Fitting a nanobody to a mantis shrimp peptide

The surface this nanobody covers is formed by helices and adjoining loops of VIH-MIH family peptide 1 from Oratosquilla oratoria. Much of it is hydrophobic, with polar and charged residues alongside. Every structure and binding outcome here is computed, and none has been measured.

Target sequence: MIQRSWLAATLLVFVFVSWHETKVEGSIYFRDHFFFCRGRSTYPDLYTNLARVCEDCQNLTRDKSVYLKCRENCFVNEIFLTCMGVLMIPDNVQHQYRKNVSIIQEGRR

Starting nanobody: EVQLVESGGGLVQPGGSLRLSCAASGRQRDVRAVGWFRQAPGKGRELVASILLVNGRIYYPDSVEGRFTISRDNAKRMVYLQMNSLRAEDTAVYYCAAARLLSLSNRDFYWGQGTQVTVSS

Structure prediction before any mutation:
């Protein structure tokens, strides 16, 4: 009977199709992530300094969700703004950080 | 619940130095940051130094960078502001403030009564 070789061939085709779909989906998630915050890879020092605001804010509030929420939308959100206030960051430094957000959003100066 | 008392203000000539002290008492659980503000006549309060108690991170505005230094002594519950190279525009009432934070949406600011700093010839 040839039925066992058909099952093996069918399983191999299924495995390859699933593997390709997974790779394409992961690549789409990766591109969407970088396109949303285009300057992250180009200006990693600016991104790191802004992420430090969110890290300090999470440590200050002891709320495990704050770090992720503060960084959402490339720091363009109310949590990031609130964090700068509660950290007692001076107004001119906050202004500079908002300029830096614009730079990393656009991916260019 | 948190009481703050400033001291060390006074009259000083331009180019002079002063050291302000802020003594904290009362319930200090959840105090996360301390800062110095100043208010000149007819102006709003301006932050001139802050320190995060969790990691010691310090911020200064450009107007005082290099001239003012904030520091703390946790054992004594003291925060200090060393002011050097003082200028007439530094004349203000200086306030110590503490941020007590339970969550991002539940926070309180506590203020001292202020100490006068006058920079004049």
């Amino acid at each position: 009977m040839i039925q066992r070789s058909w099952l093996a061939a069918t399983l191999l085709v299924f495995v390859f199709v699933s593997w390709h779909e997974t790779k394409v989906e992961g690549s789409i998630y990766f591109r969407d992530h970088f396109f949303f915050c285009r300057g992250r890879s180009t200006y990693p020092d600016l991104y790191t300094n802004l992420a430090r605001v969110c890290e300090d804010c999470q440590n200050l509030t002891r709320d495990k969700s704050v770090y992720l929420k503060c960084r959402e939308n490339c720091f363009v959100n109310e949590i990031f703004l609130t964090c700068m206030g509660v950290l007692m960051i001076p107004d001119n430094v906050q202004h500079q950080y908002r300029k830096n957000v614009s730079i990393i959003q656009e991916g260019r100066r | 619940e948190v009481q703050l008392v400033e001291s060390g203000g006074g009259l000083v000539q331009p180019g002079g130095s002063l050291r302000l002290s802020c003594a904290a008492s009362g319930r200090q659980r959840d105090v996360r940051a301390v800062g110095w503000f100043r208010q000149a006549p007819g102006k709003g309060r301006e932050l001139v130094a802050s320190i995060l108690l969790v990691n010691g991170r310090i911020y200064y505005p450009d107007s005082v960078e290099g001239r003012f230094t904030i520091s703390r002594d946790n054992a004594k519950r003291m925060v200090y502001l060393q002011m050097n190279s003082l200028r007439a525009e530094d004349t203000a009432v200086y306030y110590c403030a503490a941020a007590r934070l339970l969550s991002l949406s539940n926070r309180d600011f506590y203020w001292g009564q202020g100490t006068q700093v006058t920079v004049s010839s």

Numbering runs sequentially along each chain and follows no antibody scheme. Of the binder's three recognition loops, CDR1 starts near target Leu60 and Arg62, CDR2 covers target Asp56 and Leu87 to Pro90, and CDR3 reaches target Thr61 and the helix bearing Ile79 and Val86. Each round alters the best design so far and is compared with it.

What does A33Y+S50T+L101D do to the starting design? Binder Ala33 grazes target Met88, Ser50 rests against Met88 and hydrogen-bonds to its backbone, and Leu101 lies on target Leu60, Thr61 and Val86. Predicted affinity is far lower, and the starting design stays. No reliable pose emerges. A charge on the largely nonpolar patch under position 101 is a plausible cause, but the three effects cannot be separated.

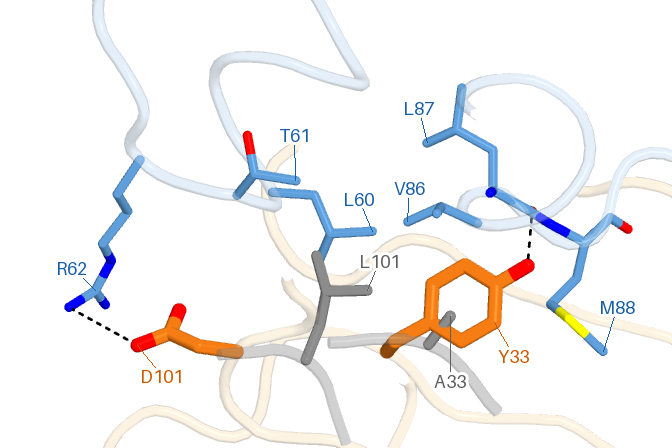
A33Y and L101D near target Leu60, Thr61, Val86 and Met88, with old side chains gray, new ones orange and target residues blue. Each close-up shows one of several predicted models, with close polar atoms joined by dashes; a bond that most other predictions lack is treated as absent in the text.

How does A99I fare, at a CDR3 position where alanine only brushes target Met88? It comes out ahead in the prediction and is carried forward. Ile99 sits against both Val86 and Met88 of the target, so the larger hydrocarbon side chain probably fills space that alanine leaves empty.

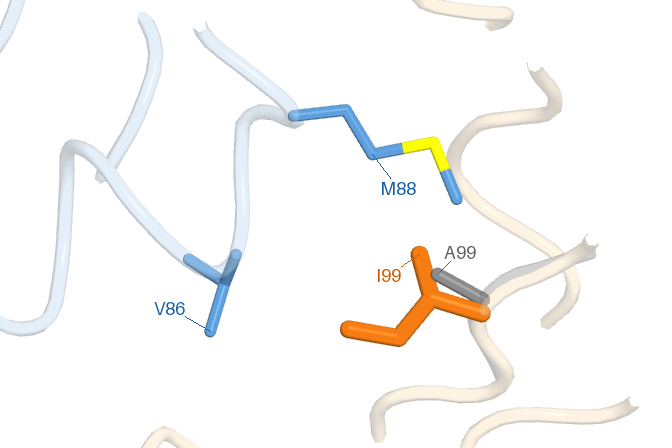
A99I beside target Val86 and Met88.

What follows from R57I+Y59F+L102I? Binder Arg57 forms a salt bridge with target Asp56 while lying against the like-charged target Arg52. Binder Tyr59 covers target Ile89 and Pro90, and binder Leu102 just reaches target Thr61. The calculation strongly disfavors the set, which is dropped. The variant cannot be placed with confidence. Losing the salt bridge may outweigh any relief from charge repulsion, though the other substitutions could contribute.

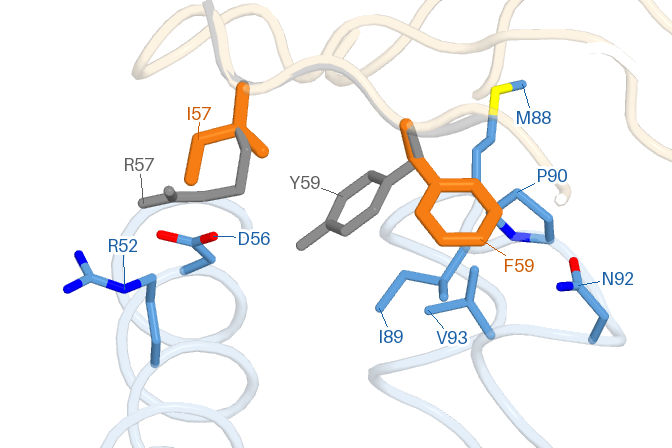
R57I and Y59F laid onto the earlier pose, near target Arg52, Asp56, Ile89 and Pro90.

Where does N55W+I99V+R107G stand? Binder Asn55 hydrogen-bonds to target Asp56, while in CDR3 Ile99 contacts target Val86 and Met88, and Arg107 leans on Val86. The variant is far inferior by the score and is set aside. Its pose is uncertain. Trading a small polar group for a bulky ring while trimming two contacting side chains may weaken separate parts of the interface at once.

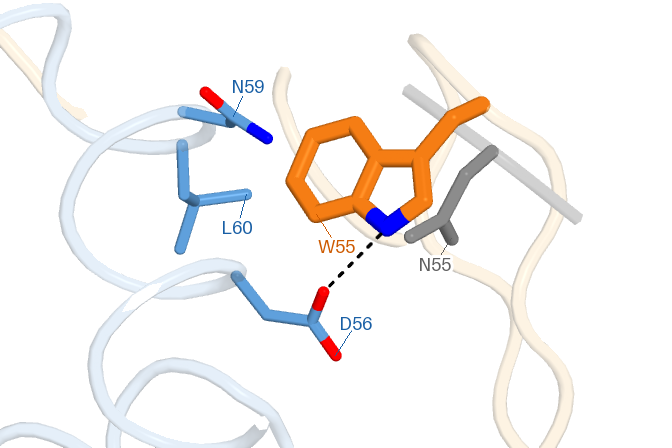
N55W with target Asp56, Asn59 and Leu60.

Does L101I matter, given that the leucine lies on target Leu60, Thr61 and Val86? Predicted affinity is about the same, so leucine stays. Isoleucine meets the same partners. Binder Phe37 gains contact with target Met88, and binder Leu52 and Val54 with target Leu60, while binder Ile99 and Leu104 lose target Val86. These gains and losses may roughly cancel.

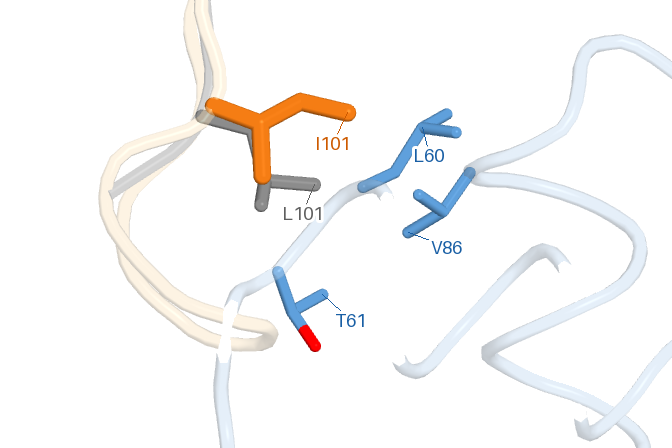
L101I against target Leu60, Thr61 and Val86.

What is the effect of V34A, which shortens a CDR1 residue at the fringe of target Met88? The two designs come out about level in the prediction, and valine is retained. Ala34 is just as marginal a contact, which may explain the tolerance. Elsewhere, binder Phe37 replaces Phe109 against target Met88, and binder Arg32 settles against target Arg62.

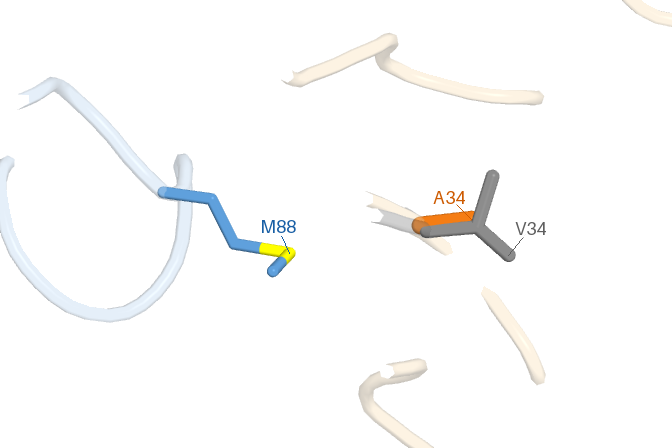
V34A near target Met88.

How does L52I compare, where the CDR2 leucine touches target Asp56 and Leu87? It is inferior by the score and is not kept. Ile52 holds Leu87 but loses Asp56. Binder Ala33, which rests on target Met88 in the best design so far, loses that contact, while binder Val54 gains target Asn59. Branching closer to the backbone seems to suit this spot less well.

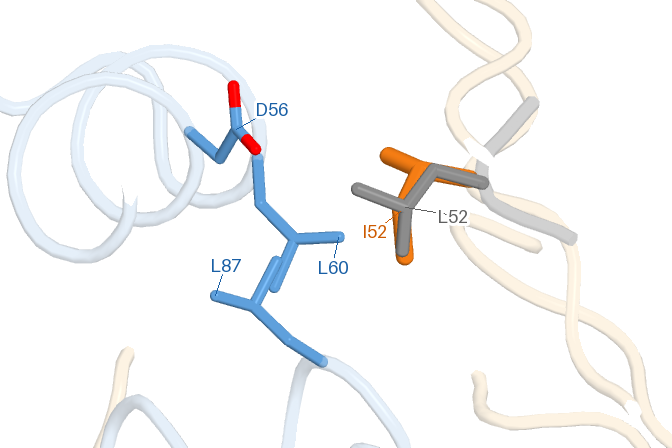
L52I among target Asp56, Leu60 and Leu87.

What happens with A33D+V54Q+R107G? Binder Ala33 sits on target Met88, binder Val54 skims target Asn59, and binder Arg107 lies along target Val86. The combination is computed to be highly unfavorable and is discarded. There is no dependable pose to inspect. A carboxylate beside methionine could be costly, as could removing the arginine side chain, but neither is tested alone.

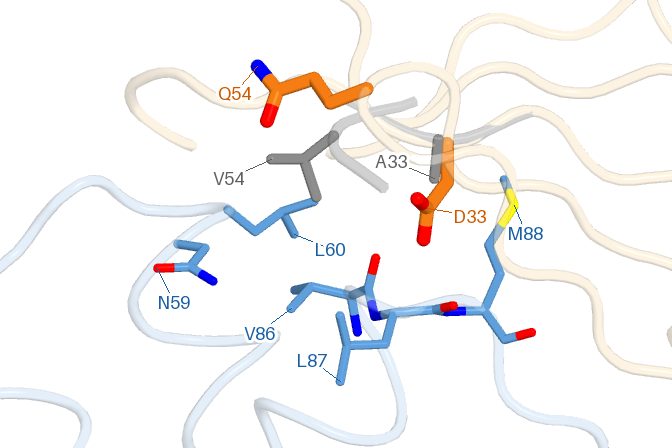
A33D and V54Q laid onto the earlier pose, near target Asn59, Leu60 and Met88.

What does L104E bring? This CDR3 leucine nestles among target Cys57, Thr61, Ile79, Thr82, Cys83 and Val86. The variant falls far behind in the prediction, so leucine remains. No trustworthy pose is found. Glutamate would probably have to shed water to enter this mostly nonpolar pocket, with no positive partner there to compensate.

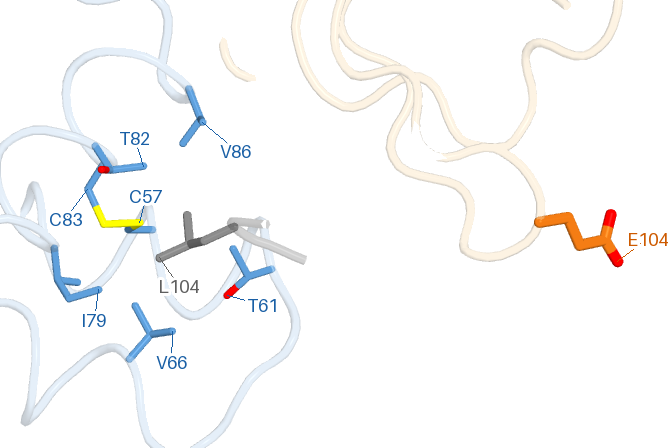
L104E laid onto the earlier pose, among target Cys57, Thr61, Ile79, Thr82, Cys83 and Val86.

And S50D, at the CDR2 serine that touches target Met88 and hydrogen-bonds to its backbone? Predicted affinity is much lower, and serine stays. The binder's placement becomes uncertain. Charged aspartate cannot donate a hydrogen bond as a hydroxyl can, and it likely sits poorly in this hydrophobic neighborhood.

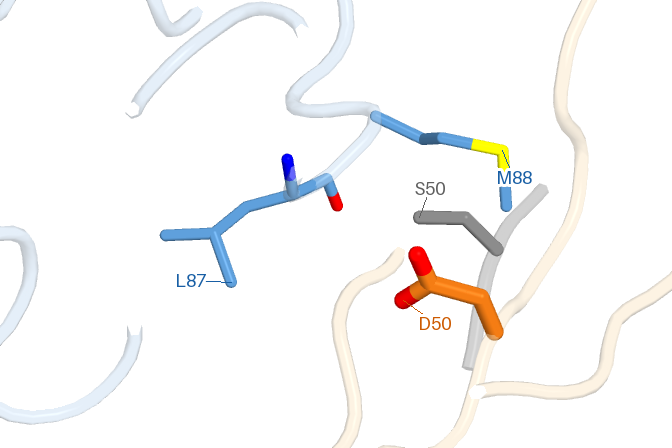
S50D beside target Leu87 and Met88.

How does the pocket around binder Leu104, lined by target residues including Ile79, Cys83 and Val86, respond to L104S? The substitution is heavily disfavored by the calculation and is dropped. Again no clear pose results. Serine is uncharged, so charge cannot be the whole story at this position; a small polar side chain probably leaves the pocket unfilled.

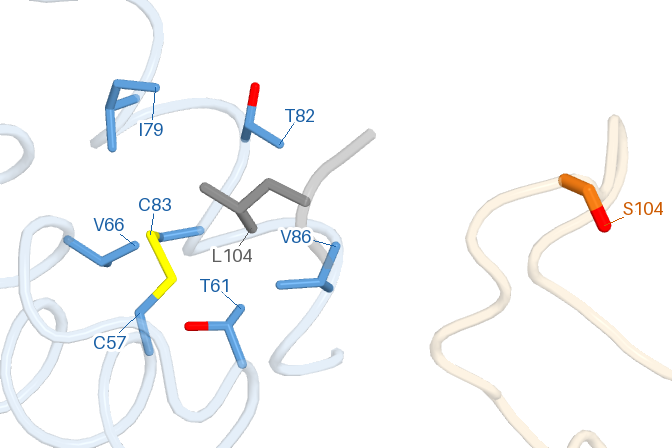
L104S laid onto the earlier pose, with target Thr61, Ile79, Cys83 and Val86.

What comes of R32L+N55H+F109L? Binder Arg32 touches target Leu60 near the like-charged target Arg62, binder Asn55 hydrogen-bonds to target Asp56, and binder Phe109 rests on target Met88. The result is far inferior by the score, and none of the three is kept. Without a credible pose the cause stays open, though disturbed contacts with Asp56 or Met88 are candidates.

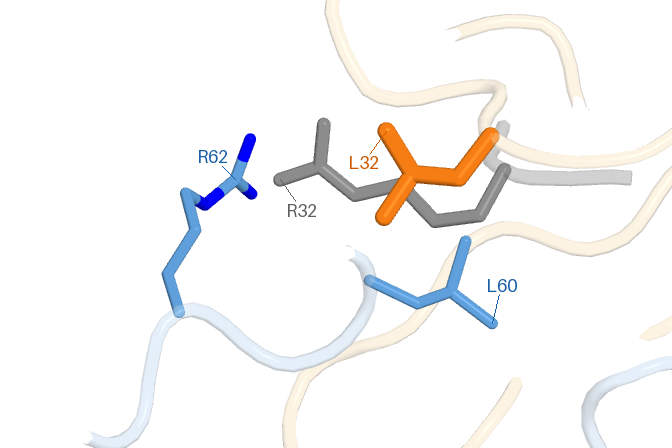
R32L near target Leu60 and Arg62.

What if S50W puts a large ring where serine bonds to the backbone of target Met88? It comes out behind in the prediction and is not adopted. Trp50 touches Met88 but lacks the hydrogen bond. Binder Ala33, Leu47 and Ile99 lose target Met88, Ile89 and Val86, respectively. New contacts elsewhere with target Asn59, Arg62 and Met88 apparently fail to offset these losses.

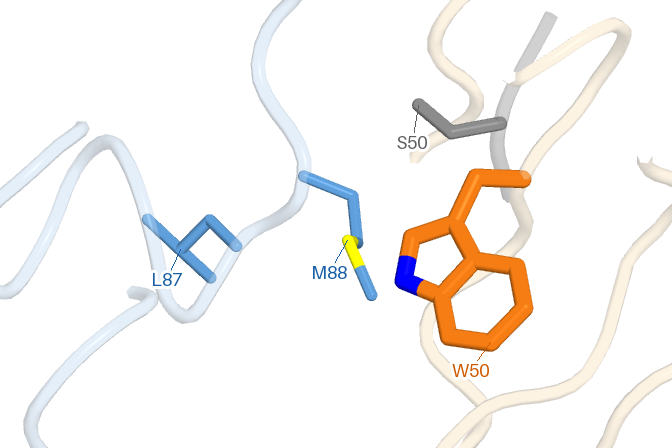
S50W beside target Leu87 and Met88.

How does N55F perform, replacing the amide that hydrogen-bonds to target Asp56? Predicted affinity is far lower, so asparagine stays. Phe55 lies against target Asp56 and Leu60, and the pose shifts. The ring offers the carboxylate no hydrogen bond, which suggests a need for a compact polar partner and is consistent with both combinations that replace Asn55.

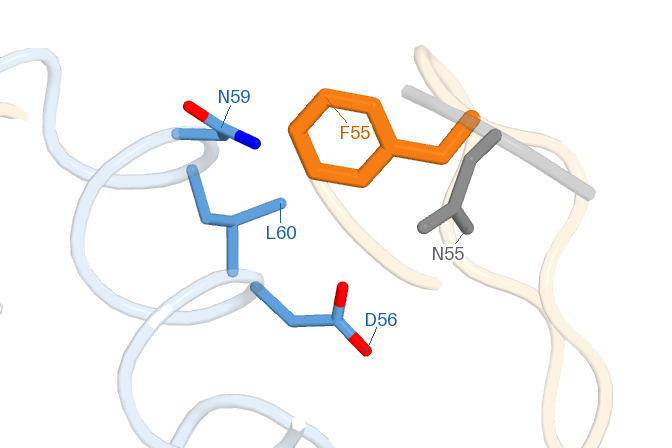
N55F with target Asp56, Asn59 and Leu60.

What about L104F, where leucine occupies the pocket between target Thr61, Ile79 and Val86? It is computed to be very unfavorable, and the best design so far stands. The ring reaches target Val66 and keeps most pocket contacts but loses Val86, while binder Leu101 loses target Thr61. Taken with glutamate and serine, this suggests that the pocket selects for shape as well as hydrophobicity.

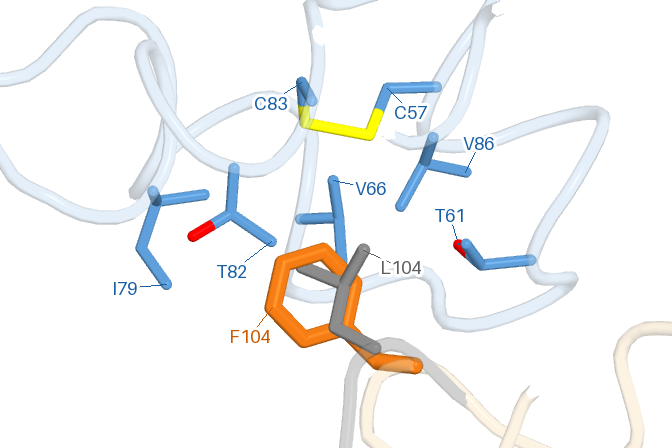
L104F among target Thr61, Val66, Ile79, Cys83 and Val86.

Where does R32G+L101I+S105F land? Binder Arg32 touches target Leu60 close to target Arg62, binder Leu101 covers target Leu60, Thr61 and Val86, and binder Ser105 has no steady partner. The set is superior by the score, and all three are carried forward. Gly32 only grazes Leu60, Ile101 keeps the leucine's partners and adds a backbone hydrogen bond to Arg62, and Phe105 meets target Ile79 and Thr82.

Binder Asp30 now forms a salt bridge with target Arg62, and binder Phe37 and Val54 gain target Met88 and Leu60, respectively. Binder Ile99 and Leu104 lose Val86, and binder Phe109 loses Met88. Relieved repulsion and new aromatic contact may both help. L101I alone makes little difference, but no single substitution can be credited here.

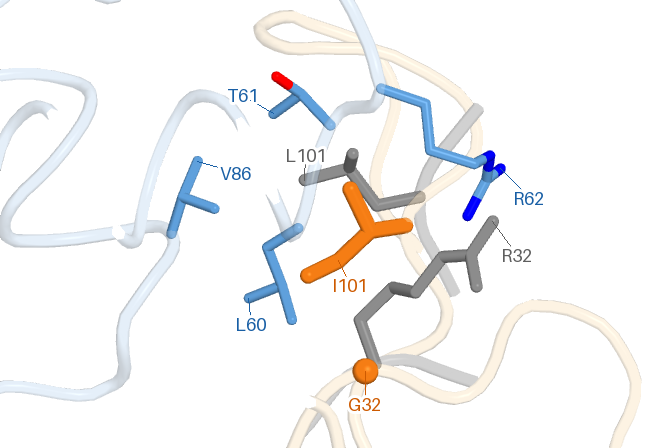
R32G and L101I near target Leu60, Thr61, Arg62 and Val86.

What does A33V do, where the CDR1 alanine rests on target Met88? Predicted affinity is higher, and valine is kept. Val33 holds the same contact and binder Phe109 regains Met88. Binder Ser50 keeps only its hydrogen bond there, and binder Phe105 loses target Ile79. A modestly larger nonpolar group probably fits the methionine more snugly, without the bulk of tyrosine or the charge of aspartate.

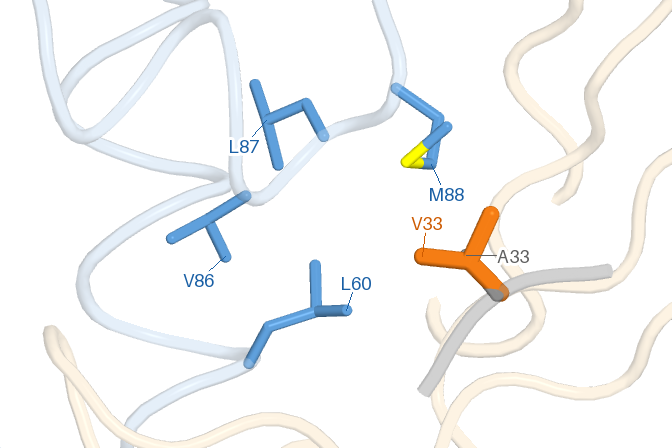
A33V with target Leu60, Val86, Leu87 and Met88.

The best design overall carries R32G+A33V+A99I+L101I+S105F. It comes out far ahead of the start in the prediction, and its interface is modelled with confidence.

Final nanobody: EVQLVESGGGLVQPGGSLRLSCAASGRQRDVGVVGWFRQAPGKGRELVASILLVNGRIYYPDSVEGRFTISRDNAKRMVYLQMNSLRAEDTAVYYCAAIRILSLFNRDFYWGQGTQVTVSS

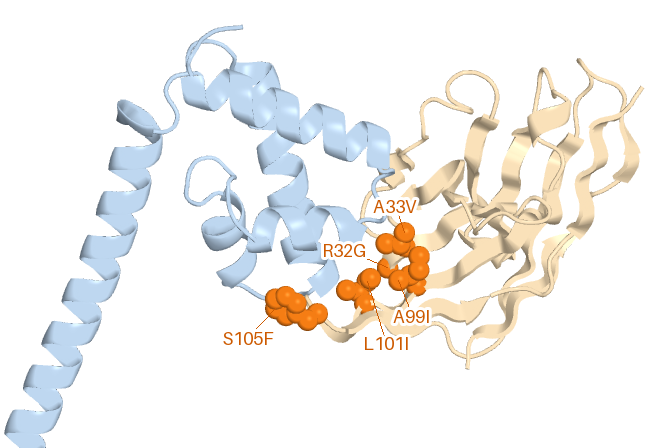
The whole final complex, with the target pale blue, the binder pale orange and side chains that differ from the start as orange spheres.

The predictions favor a binder that surrounds target Met88 with nonpolar side chains: valine at 33 and isoleucine at 99, supported by binder Phe37, Leu47 and Phe109. They favor leucine at binder position 104 over the charged, small and aromatic alternatives tried, and leucine over isoleucine at 52, while either serves at 101. Phenylalanine at 105 and glycine at 32, with binder Asp30 pairing with target Arg62, are supported only as part of a combination.

The calculations also favor small polar side chains at binder positions 50 and 55, where serine bonds to the backbone of target Met88 and asparagine to target Asp56. Binder Arg57 retains its salt bridge to Asp56, although its value is never isolated. What the predictions suggest avoiding is negative charge against the hydrophobic surface, large rings in place of those small hydrogen-bonding groups, and side chains that underfill or crowd the leucine pocket.